# Side-chain swaps in a minibinder against a Bradyrhizobium DUF3658 domain-containing protein

Target sequence: MLSILDGIMFPMHSLLTVGGKMSPELVDQTILASCKPQFLKVIRIIGDVDRVMNGTKVDFIADRIKALVKAGRLEAAGNLNRWEASEIRLTGK

Starting binder sequence: SEEEIEELIKGFNAEEFWEFMDKELDEAKKKVKTEEEAEKVREKMLARFKRYAILFKEEDYESPEEFAEDITLFVNYKLEDVLEKIEAAAAAQ

Here is the predicted structure of the unmutated complex.
């Protein structure tokens, strides 16, 4: 794991509320950028995120996918508790 | 036989291929009691599934390398639960 704690990501504002952890928001944005209007296998999306973010845990990515579905940003087909057999897509609008 | 399995796989769609891998991993995991056995299952299944992936052309991936990477992520993820059970059993000793 790289040390990202030298604060280069948030230097400018009172937005310096830093938890010292990987930001779920960055993972969420990467998931959304990987998704399309058509259904894709969840494993394909996790693979795309892993290739971009290098070393992010599969379980963490899967949990963020569930959160995005709950928030209405993604639609799921299948049981996300068994995500290996599920598909997701961008919500139609 | 292996030849019969390979011929069957050529007729699969994407869902059937992922389901086949899921079932094969679930069966192989039943016999695993140690970390060494889990690693042998991992190596065997990765070699088999990546060879089968060459026979099964998945059009949703831009490259065979991405397909193989996602197969690796899938296999590693599916084996995590048995490794956790092995660790829990060892800790209870």
């Amino acid at each position: 794991m790289l040390s990202i704690l030298d604060g280069i990501m948030f230097p400018m504002h009172s937005l310096l509320t830093v938890g010292g952890k990987m930001s779920p928001e960055l993972v969420d944005q990467t998931i959304l950028a990987s998704c399309k209007p058509q259904f894709l296998k969840v494993i394909r999306i996790i693979g795309d995120v892993d290739r971009v973010m290098n070393g992010t845990k599969v379980d963490f990515i899967a949990d963020r996918i569930k959160a995005l579905v709950k928030a209405g940003r993604l639609e799921a087909a299948g049981n996300l508790n068994r995500w290996e057999a599920s598909e997701i897509r961008l919500t139609g609008k | 036989s292996e030849e019969e399995i390979e011929e069957l796989i050529k007729g699969f769609n994407a869902e059937e291929f992922w389901e086949f891998m899921d079932k094969e991993l679930d069966e192989a995991k039943k016999k695993v009691k140690t970390e060494e056995e889990a690693e042998k299952v991992r190596e065997k299944m990765l070699a088999r599934f990546k060879r089968y992936a060459i026979l099964f052309k998945e059009e949703d991936y831009e490259s065979p390398e991405e397909f193989a990477e996602d197969i690796t992520l899938f296999v590693n993820y599916k084996l995590e639960d048995v490794l956790e059970k092995i660790e829990a059993a060892a800790a209870a000793q």

The site on this DUF3658 domain-containing protein combines helical residues (Ile43, Arg44, Ile46, Gly47, Asp48, Asp50, Arg51, Val58, Asp59) with loop residues (Lys41, Trp83, Glu84, Ala85). The 93-residue binder meets it mainly through helix 4, with further contacts from helix 2 and a loop.

All structures and binding changes here come from a predictive model, and none is measured. Every swap is in the binder, and each variant is built on and compared with the template, the best design up to that point.

## Alanine 47 to serine, leucine 73 to phenylalanine

For this binder, the two swaps are predicted to hinder binding. Ala47, in helix 3, has no stable contact, while Leu73, in helix 4, rests against target Asp50. The variant cannot be placed confidently. A rigid ring may fit poorly here, but the swaps' effects cannot be separated.

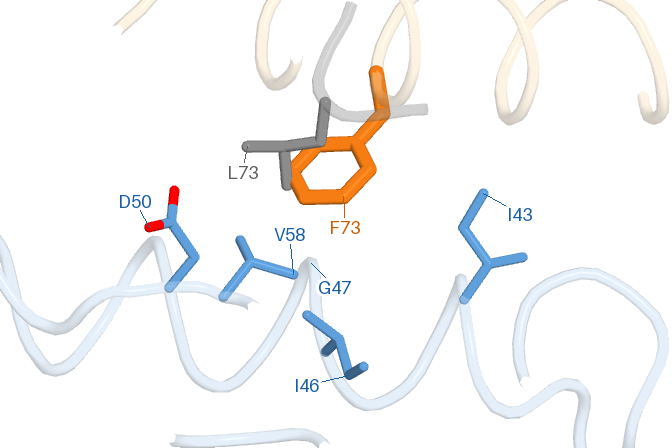
Leucine 73 to phenylalanine near target Ile46, Gly47 and Asp50, with the old side chain gray, the new one orange and target residues blue. Only one of the repeated predictions is pictured each time, with dashes for its possible hydrogen bonds; only those that persist from model to model count as bonds in the text.

## Aspartate 70 to lysine, phenylalanine 74 to methionine, glutamate 80 to glutamine

The predicted effect of these helix 4 swaps is strongly unfavorable, and no reliable pose emerges. Asp70 forms a salt bridge with target Arg51, which lysine would probably repel. Phe74's ring, against target Ile43 and Glu84, also goes. Removing Glu80's charge near target Asp59 evidently does not compensate.

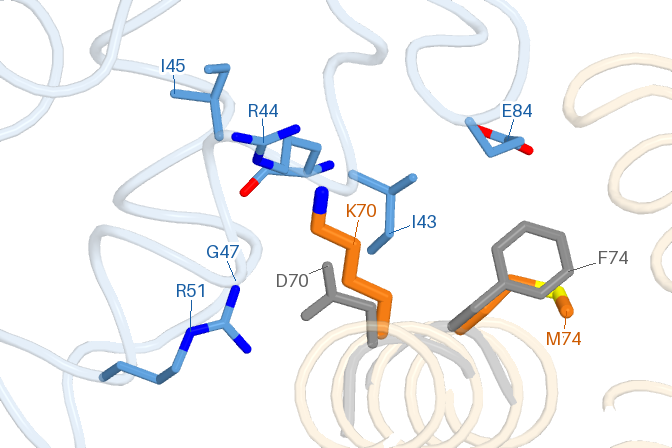
Aspartate 70 to lysine and phenylalanine 74 to methionine, overlaid on the template's pose near target Ile43, Arg51 and Glu84.

## Tryptophan 18 to asparagine

With this swap, the complex is expected to be less stable. Trp18, in helix 2, lies against target Lys41 and Ile43, whereas the variant's position is uncertain. A small polar amide probably cannot replace the broad nonpolar face of the indole ring.

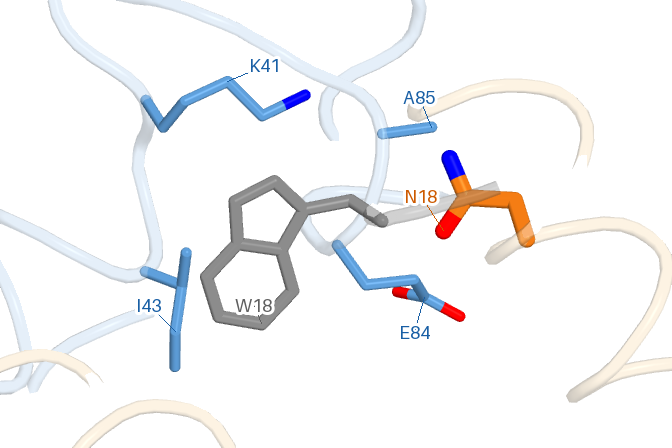
Tryptophan 18 to asparagine, overlaid on the template's pose near target Lys41 and Ile43.

## Aspartate 81 to lysine

What this swap does to predicted binding is strengthen it. Asp81, in helix 4, has no lasting contact, but lysine forms a salt bridge with target Asp59. Like-charge encounters of binder Glu80 with target Asp59, and binder Asp22 with target Glu84, also disappear. Better charge matching likely explains the gain, and the variant becomes the template.

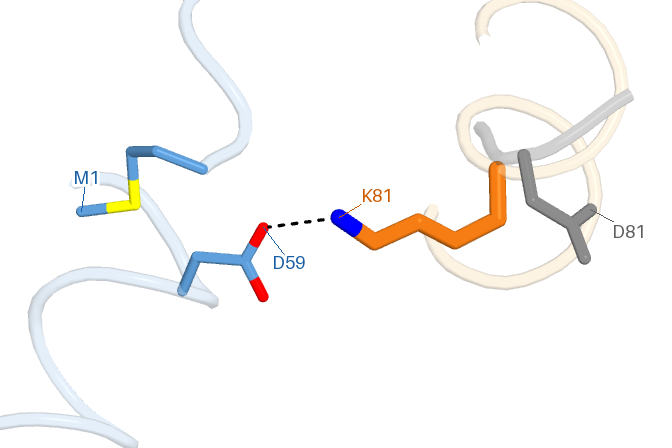
Aspartate 81 to lysine near target Asp59, with the old binder overlaid on the new pose.

## Tryptophan 18 to alanine, tyrosine 52 to leucine, glutamate 80 to asparagine

Together these swaps are predicted to hinder binding severely, leaving no dependable pose. Neither Tyr52, in helix 3, nor Glu80 consistently touches the target. Losing Trp18's packing is the likeliest cause, although replacing Tyr52 could disturb the binder's fold.

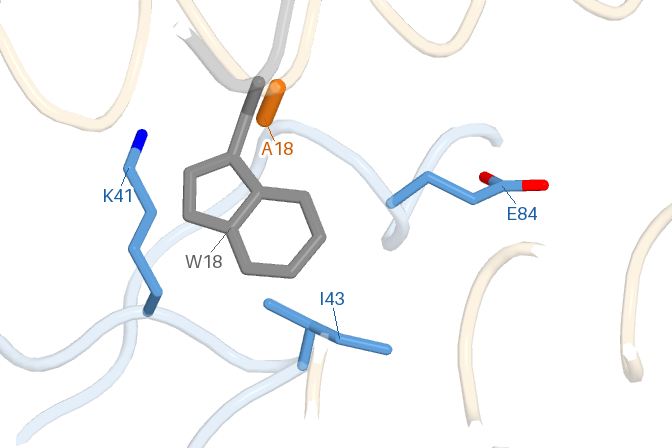
Tryptophan 18 to alanine near target Lys41 and Ile43.

## Glutamate 66 to lysine, glutamate 80 to aspartate, glutamate 84 to aspartate

The computed verdict on these helix 4 swaps is neutral, so the template stays. Binder position 66 keeps its packing on target Arg51 but trades a like-charge neighbor, target Asp48, for another, Arg51 itself. The effects may cancel. Binder positions 80 and 84 make no regular contact before or after.

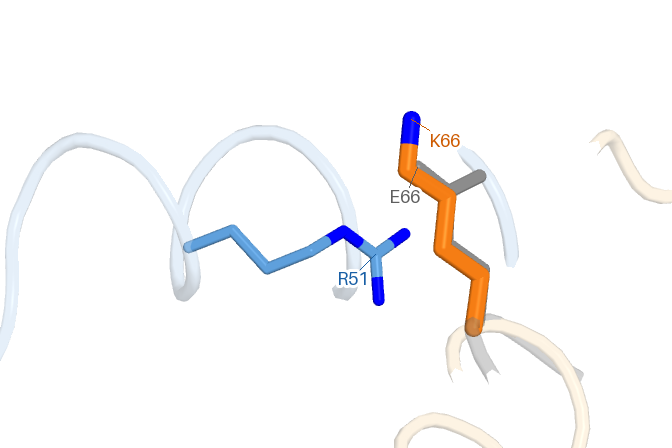
Glutamate 66 to lysine beside target Arg51.

## Aspartate 22 to serine, phenylalanine 74 to tyrosine

Given both swaps, the modelled complex is about as stable as before. Ser22, in helix 2, grazes target Glu84, where aspartate had no firm contact. Tyr74 keeps target Glu84 but loses Ile43. Binder Tyr77 gains packing on target Asp59, while Trp18 loses target Lys41. These shifts appear to balance, and neither swap is kept.

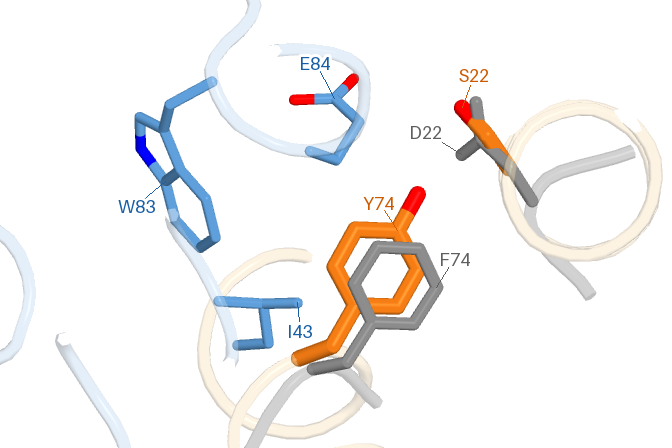
Phenylalanine 74 to tyrosine and aspartate 22 to serine near target Ile43, Trp83 and Glu84.

## Glutamate 66 to methionine, leucine 73 to phenylalanine

This pair weakens predicted binding greatly, and the pose is unresolved. Methionine removes a charge near target Asp48 and Arg51, while phenylalanine replaces the leucine on target Asp50. Since position 66 tolerated lysine, suspicion falls more on Phe73.

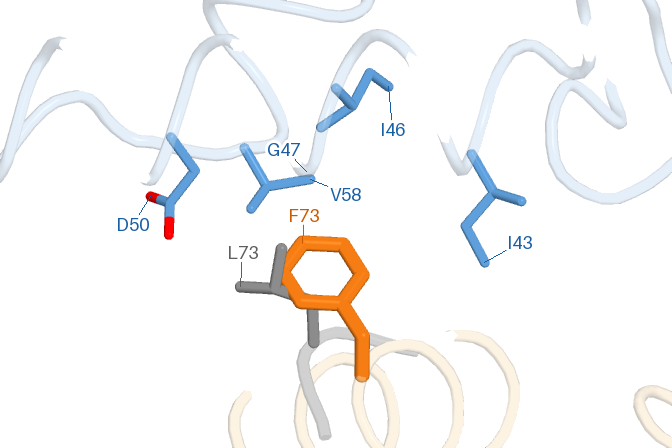
Leucine 73 to phenylalanine near target Ile46, Gly47 and Asp50.

## Phenylalanine 74 to tyrosine

For this binder, the swap is predicted to be roughly binding-neutral and is not adopted. Tyrosine packs against target Ile43 and Glu84 as phenylalanine does, so its hydroxyl seems merely tolerated. A new salt bridge between binder Glu66 and target Arg51 brings no clear benefit.

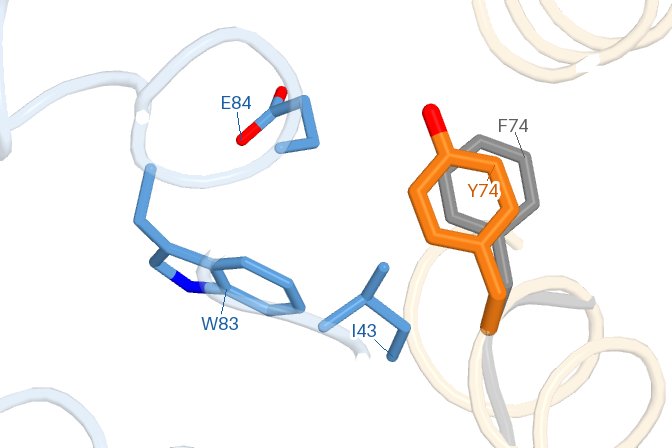
Phenylalanine 74 to tyrosine near target Ile43, Trp83 and Glu84.

## Alanine 14 to glutamate, leucine 73 to phenylalanine

The prediction for this pair is strongly unfavorable. Ala14, in a loop, has no persistent contact, and the variant lacks a trustworthy pose. Phe73 now recurs in setbacks with different partners, suggesting that the ring suits this spot less well than leucine.

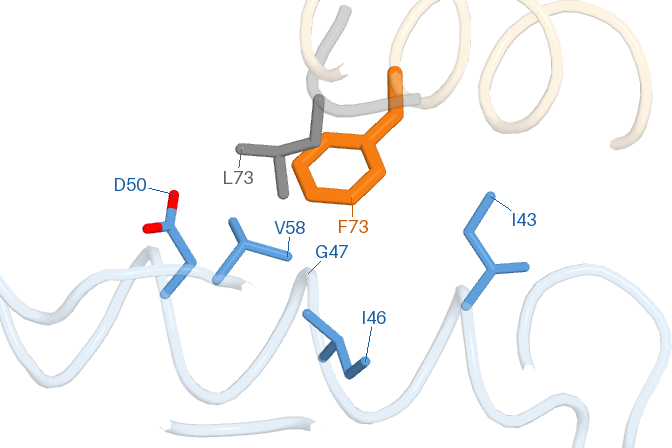
Leucine 73 to phenylalanine near target Ile43, Asp50 and Val58.

## Glutamate 19 to isoleucine, aspartate 22 to serine, aspartate 60 to glycine

With these swaps, the complex is expected to be more stable. Two previously unengaged helix 2 positions make contact: Ile19 packs on target Ala85, and Ser22 hydrogen-bonds to target Glu84. In the loop, Gly60 retains the hydrogen bond to target Arg44, which uses the backbone and needs no side chain.

The pose shifts, bringing binder Leu73 against target Ile46 and Val58, and Phe74 against target Trp83. Binder Trp18 loses target Lys41, and Lys78 loses its salt bridge to target Glu84. Added nonpolar packing may drive the gain, though no single swap can be credited. All three enter the template.

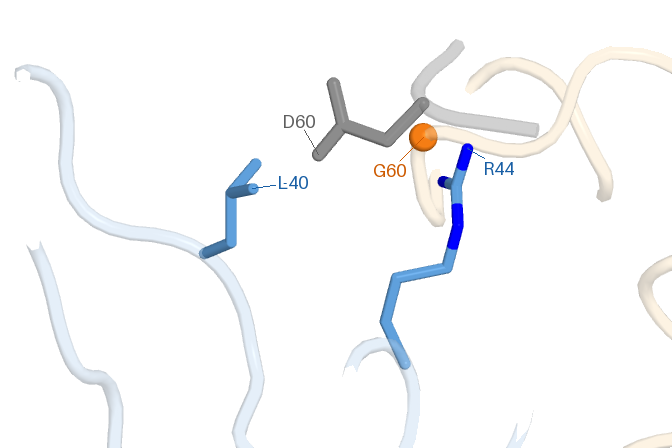
Aspartate 60 to glycine near target Leu40 and Arg44.

## Tryptophan 18 to methionine, aspartate 70 to valine, tyrosine 77 to valine

These swaps weaken predicted binding sharply, and no credible pose remains. They remove Trp18's ring from target Ile43 and Glu84, Asp70's salt bridge to target Arg51, and Tyr77's ring from target Val58, Asp59 and Trp83, along with its hydrogen bond to Asp59. Any of these losses could contribute.

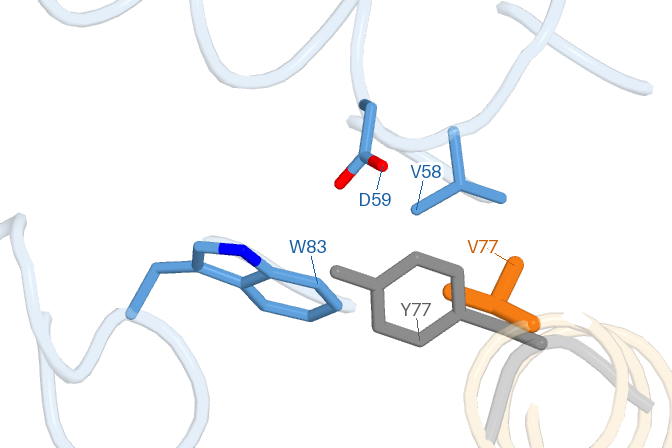
Tyrosine 77 to valine, overlaid on the template's pose near target Val58, Asp59 and Trp83.

## Serine 22 to glycine, leucine 73 to valine, tyrosine 77 to phenylalanine

This combination is predicted to hinder binding. Gly22 loses the hydrogen bond to target Glu84, and Phe77 keeps its packing but loses the one to target Asp59. The shorter Val73 reaches target Asp50 but no longer Ile46 or Val58. Binder Lys78 regains its salt bridge, while binder Glu84 approaches the like-charged target Asp59. Hydroxyls and reach both plausibly matter.

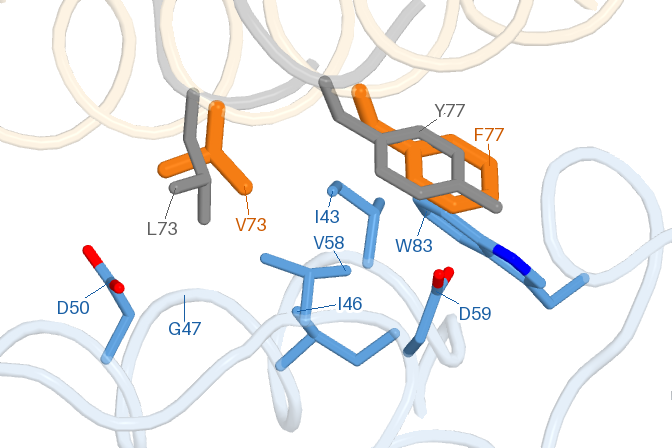
Tyrosine 77 to phenylalanine and leucine 73 to valine near target Ile46, Asp50, Val58 and Asp59.

## Tryptophan 18 to leucine, glycine 60 to tyrosine, tyrosine 77 to aspartate

The computed effect of this set is highly unfavorable, with no well-defined pose. Two aromatic contacts go, and Asp77 would put negative charge beside target Asp59. Tyr60 might also crowd the backbone bond to target Arg44.

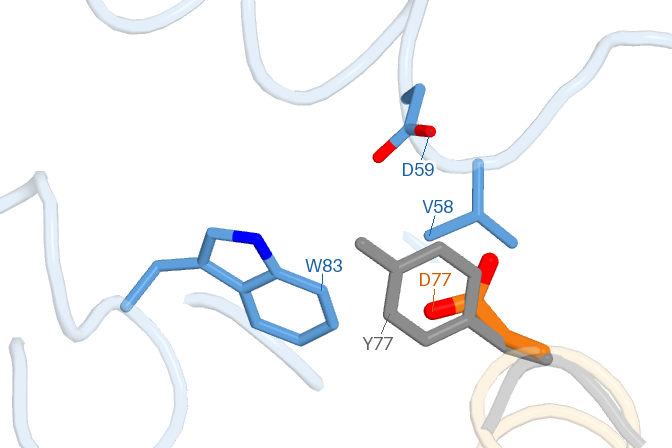
Tyrosine 77 to aspartate, overlaid on the template's pose near target Val58, Asp59 and Trp83.

## Glutamate 15 to lysine, tryptophan 18 to alanine, leucine 73 to phenylalanine

Once these swaps are made, the modelled complex is far less stable. Lys15, in a loop, just brushes target Lys41. Ala18 loses target Ile43 and scarcely reaches Glu84. Phe73 keeps leucine's contacts and adds target Gly47, but binder Glu69 loses its salt bridge to target Arg51, and Tyr77 its packing on target Asp59. The larger ring may displace helix 4, compounding the loss of tryptophan.

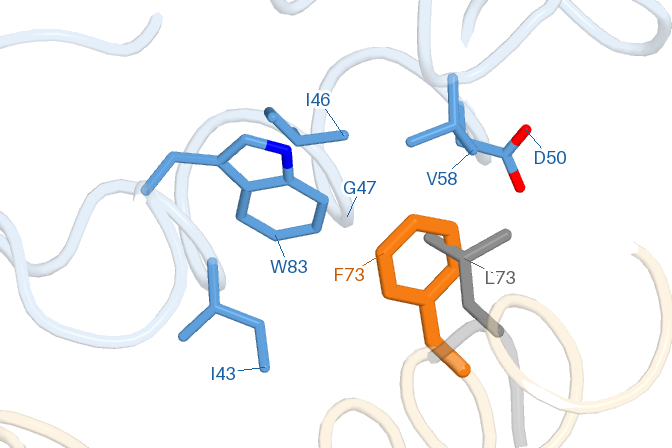
Leucine 73 to phenylalanine near target Ile46, Gly47, Asp50 and Val58.

## Serine 22 to asparagine, tyrosine 61 to asparagine

What this pair does to predicted binding is weaken it. Asn22 only skims target Glu84, without serine's hydrogen bond, and Asn61 hardly meets target Arg44, on which the loop's tyrosine rested. Binder Gly60's backbone bond, Ile19's contact with target Ala85 and Phe74's with target Trp83 also go. The return of Lys78's salt bridge seems insufficient to offset this loosening.

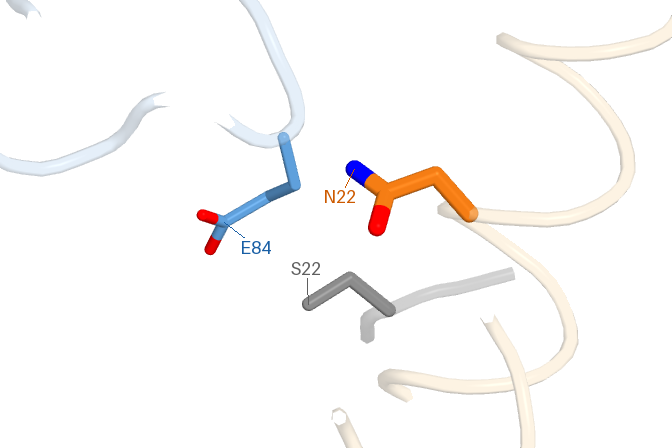
Serine 22 to asparagine beside target Glu84.

## Glutamate 15 to lysine, methionine 45 to glutamate

For this binder, the two swaps are predicted to help binding, and both join the template. Lys15 makes only a glancing new contact with target Lys41, position 45 in helix 3 stays unengaged, and binder Phe74 loses target Ile43. These contacts do not explain the gain.

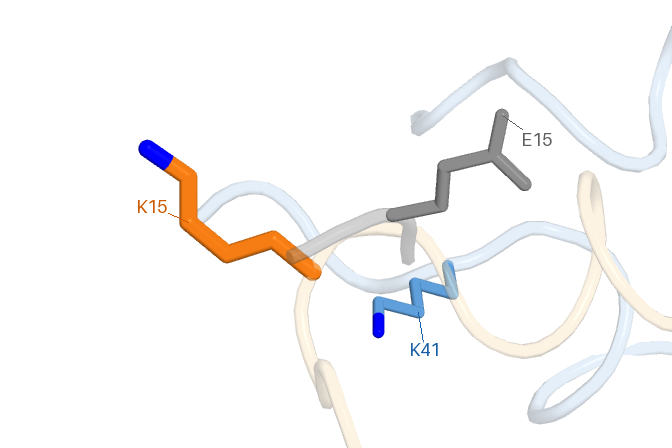
Glutamate 15 to lysine near target Lys41, with the old binder overlaid on the new pose.

## Phenylalanine 74 to tyrosine

On this template, the swap is predicted to be unfavorable. Tyr74 keeps the packing on target Trp83 and Glu84 and hydrogen-bonds to the latter, while binder Glu66 gains a salt bridge to target Arg44. However, binder Ala14 loses its backbone hydrogen bond to target Lys41. Since tyrosine was neutral earlier, its cost probably depends on the surrounding pose.

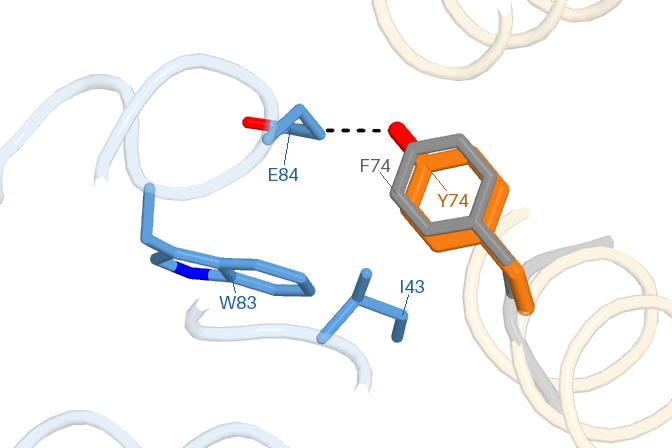
Phenylalanine 74 to tyrosine near target Ile43, Trp83 and Glu84.

## The resulting design and the target's preferences

The best design carries Lys15, Ile19, Ser22, Glu45, Gly60 and Lys81. Its interface is modelled confidently, and its predicted binding is far better than the starting binder's.

Final binder sequence: SEEEIEELIKGFNAKEFWIFMSKELDEAKKKVKTEEEAEKVREKELARFKRYAILFKEEGYESPEEFAEDITLFVNYKLEKVLEKIEAAAAAQ

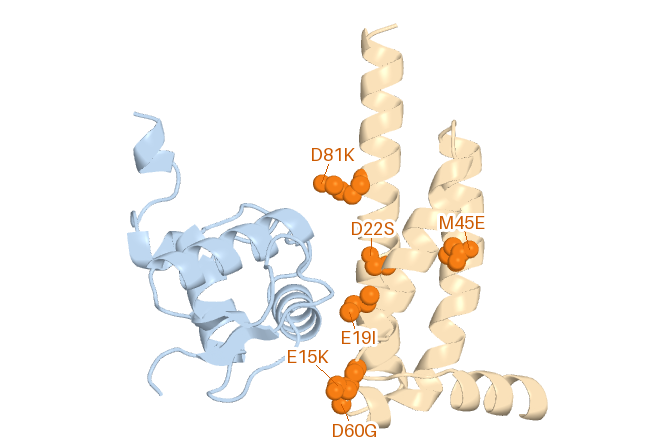
The final complex, with the target pale blue, the binder pale orange and side chains that differ from the start as orange spheres.

The predictions favor a nonpolar and aromatic center on helix 4: Leu73 against target Ile46, Asp50 and Val58, Phe74 against target Trp83 and Glu84, and Tyr77 packing on target Val58 and Trp83 while hydrogen-bonding to Asp59. Helix 2 supplies a large ring, Trp18, for target Ile43, nonpolar Ile19 for target Ala85, and a small hydroxyl, Ser22, for target Glu84.

Complementary charges surround these contacts. Binder Glu66, Glu69 and Asp70 pair with target Arg51, binder Lys81 with target Asp59, and binder Glu59 with target Lys41. Binder Tyr61 and the Gly60 backbone hold target Arg44, while the Ala14 backbone holds target Lys41.

The predictions disfavor shrinking Trp18 and, on the final template, adding a hydroxyl to Phe74. On evidence from combined swaps only, they also argue against making Leu73 larger or smaller, removing Asp70's charge, and replacing Ser22, Tyr61 or Tyr77.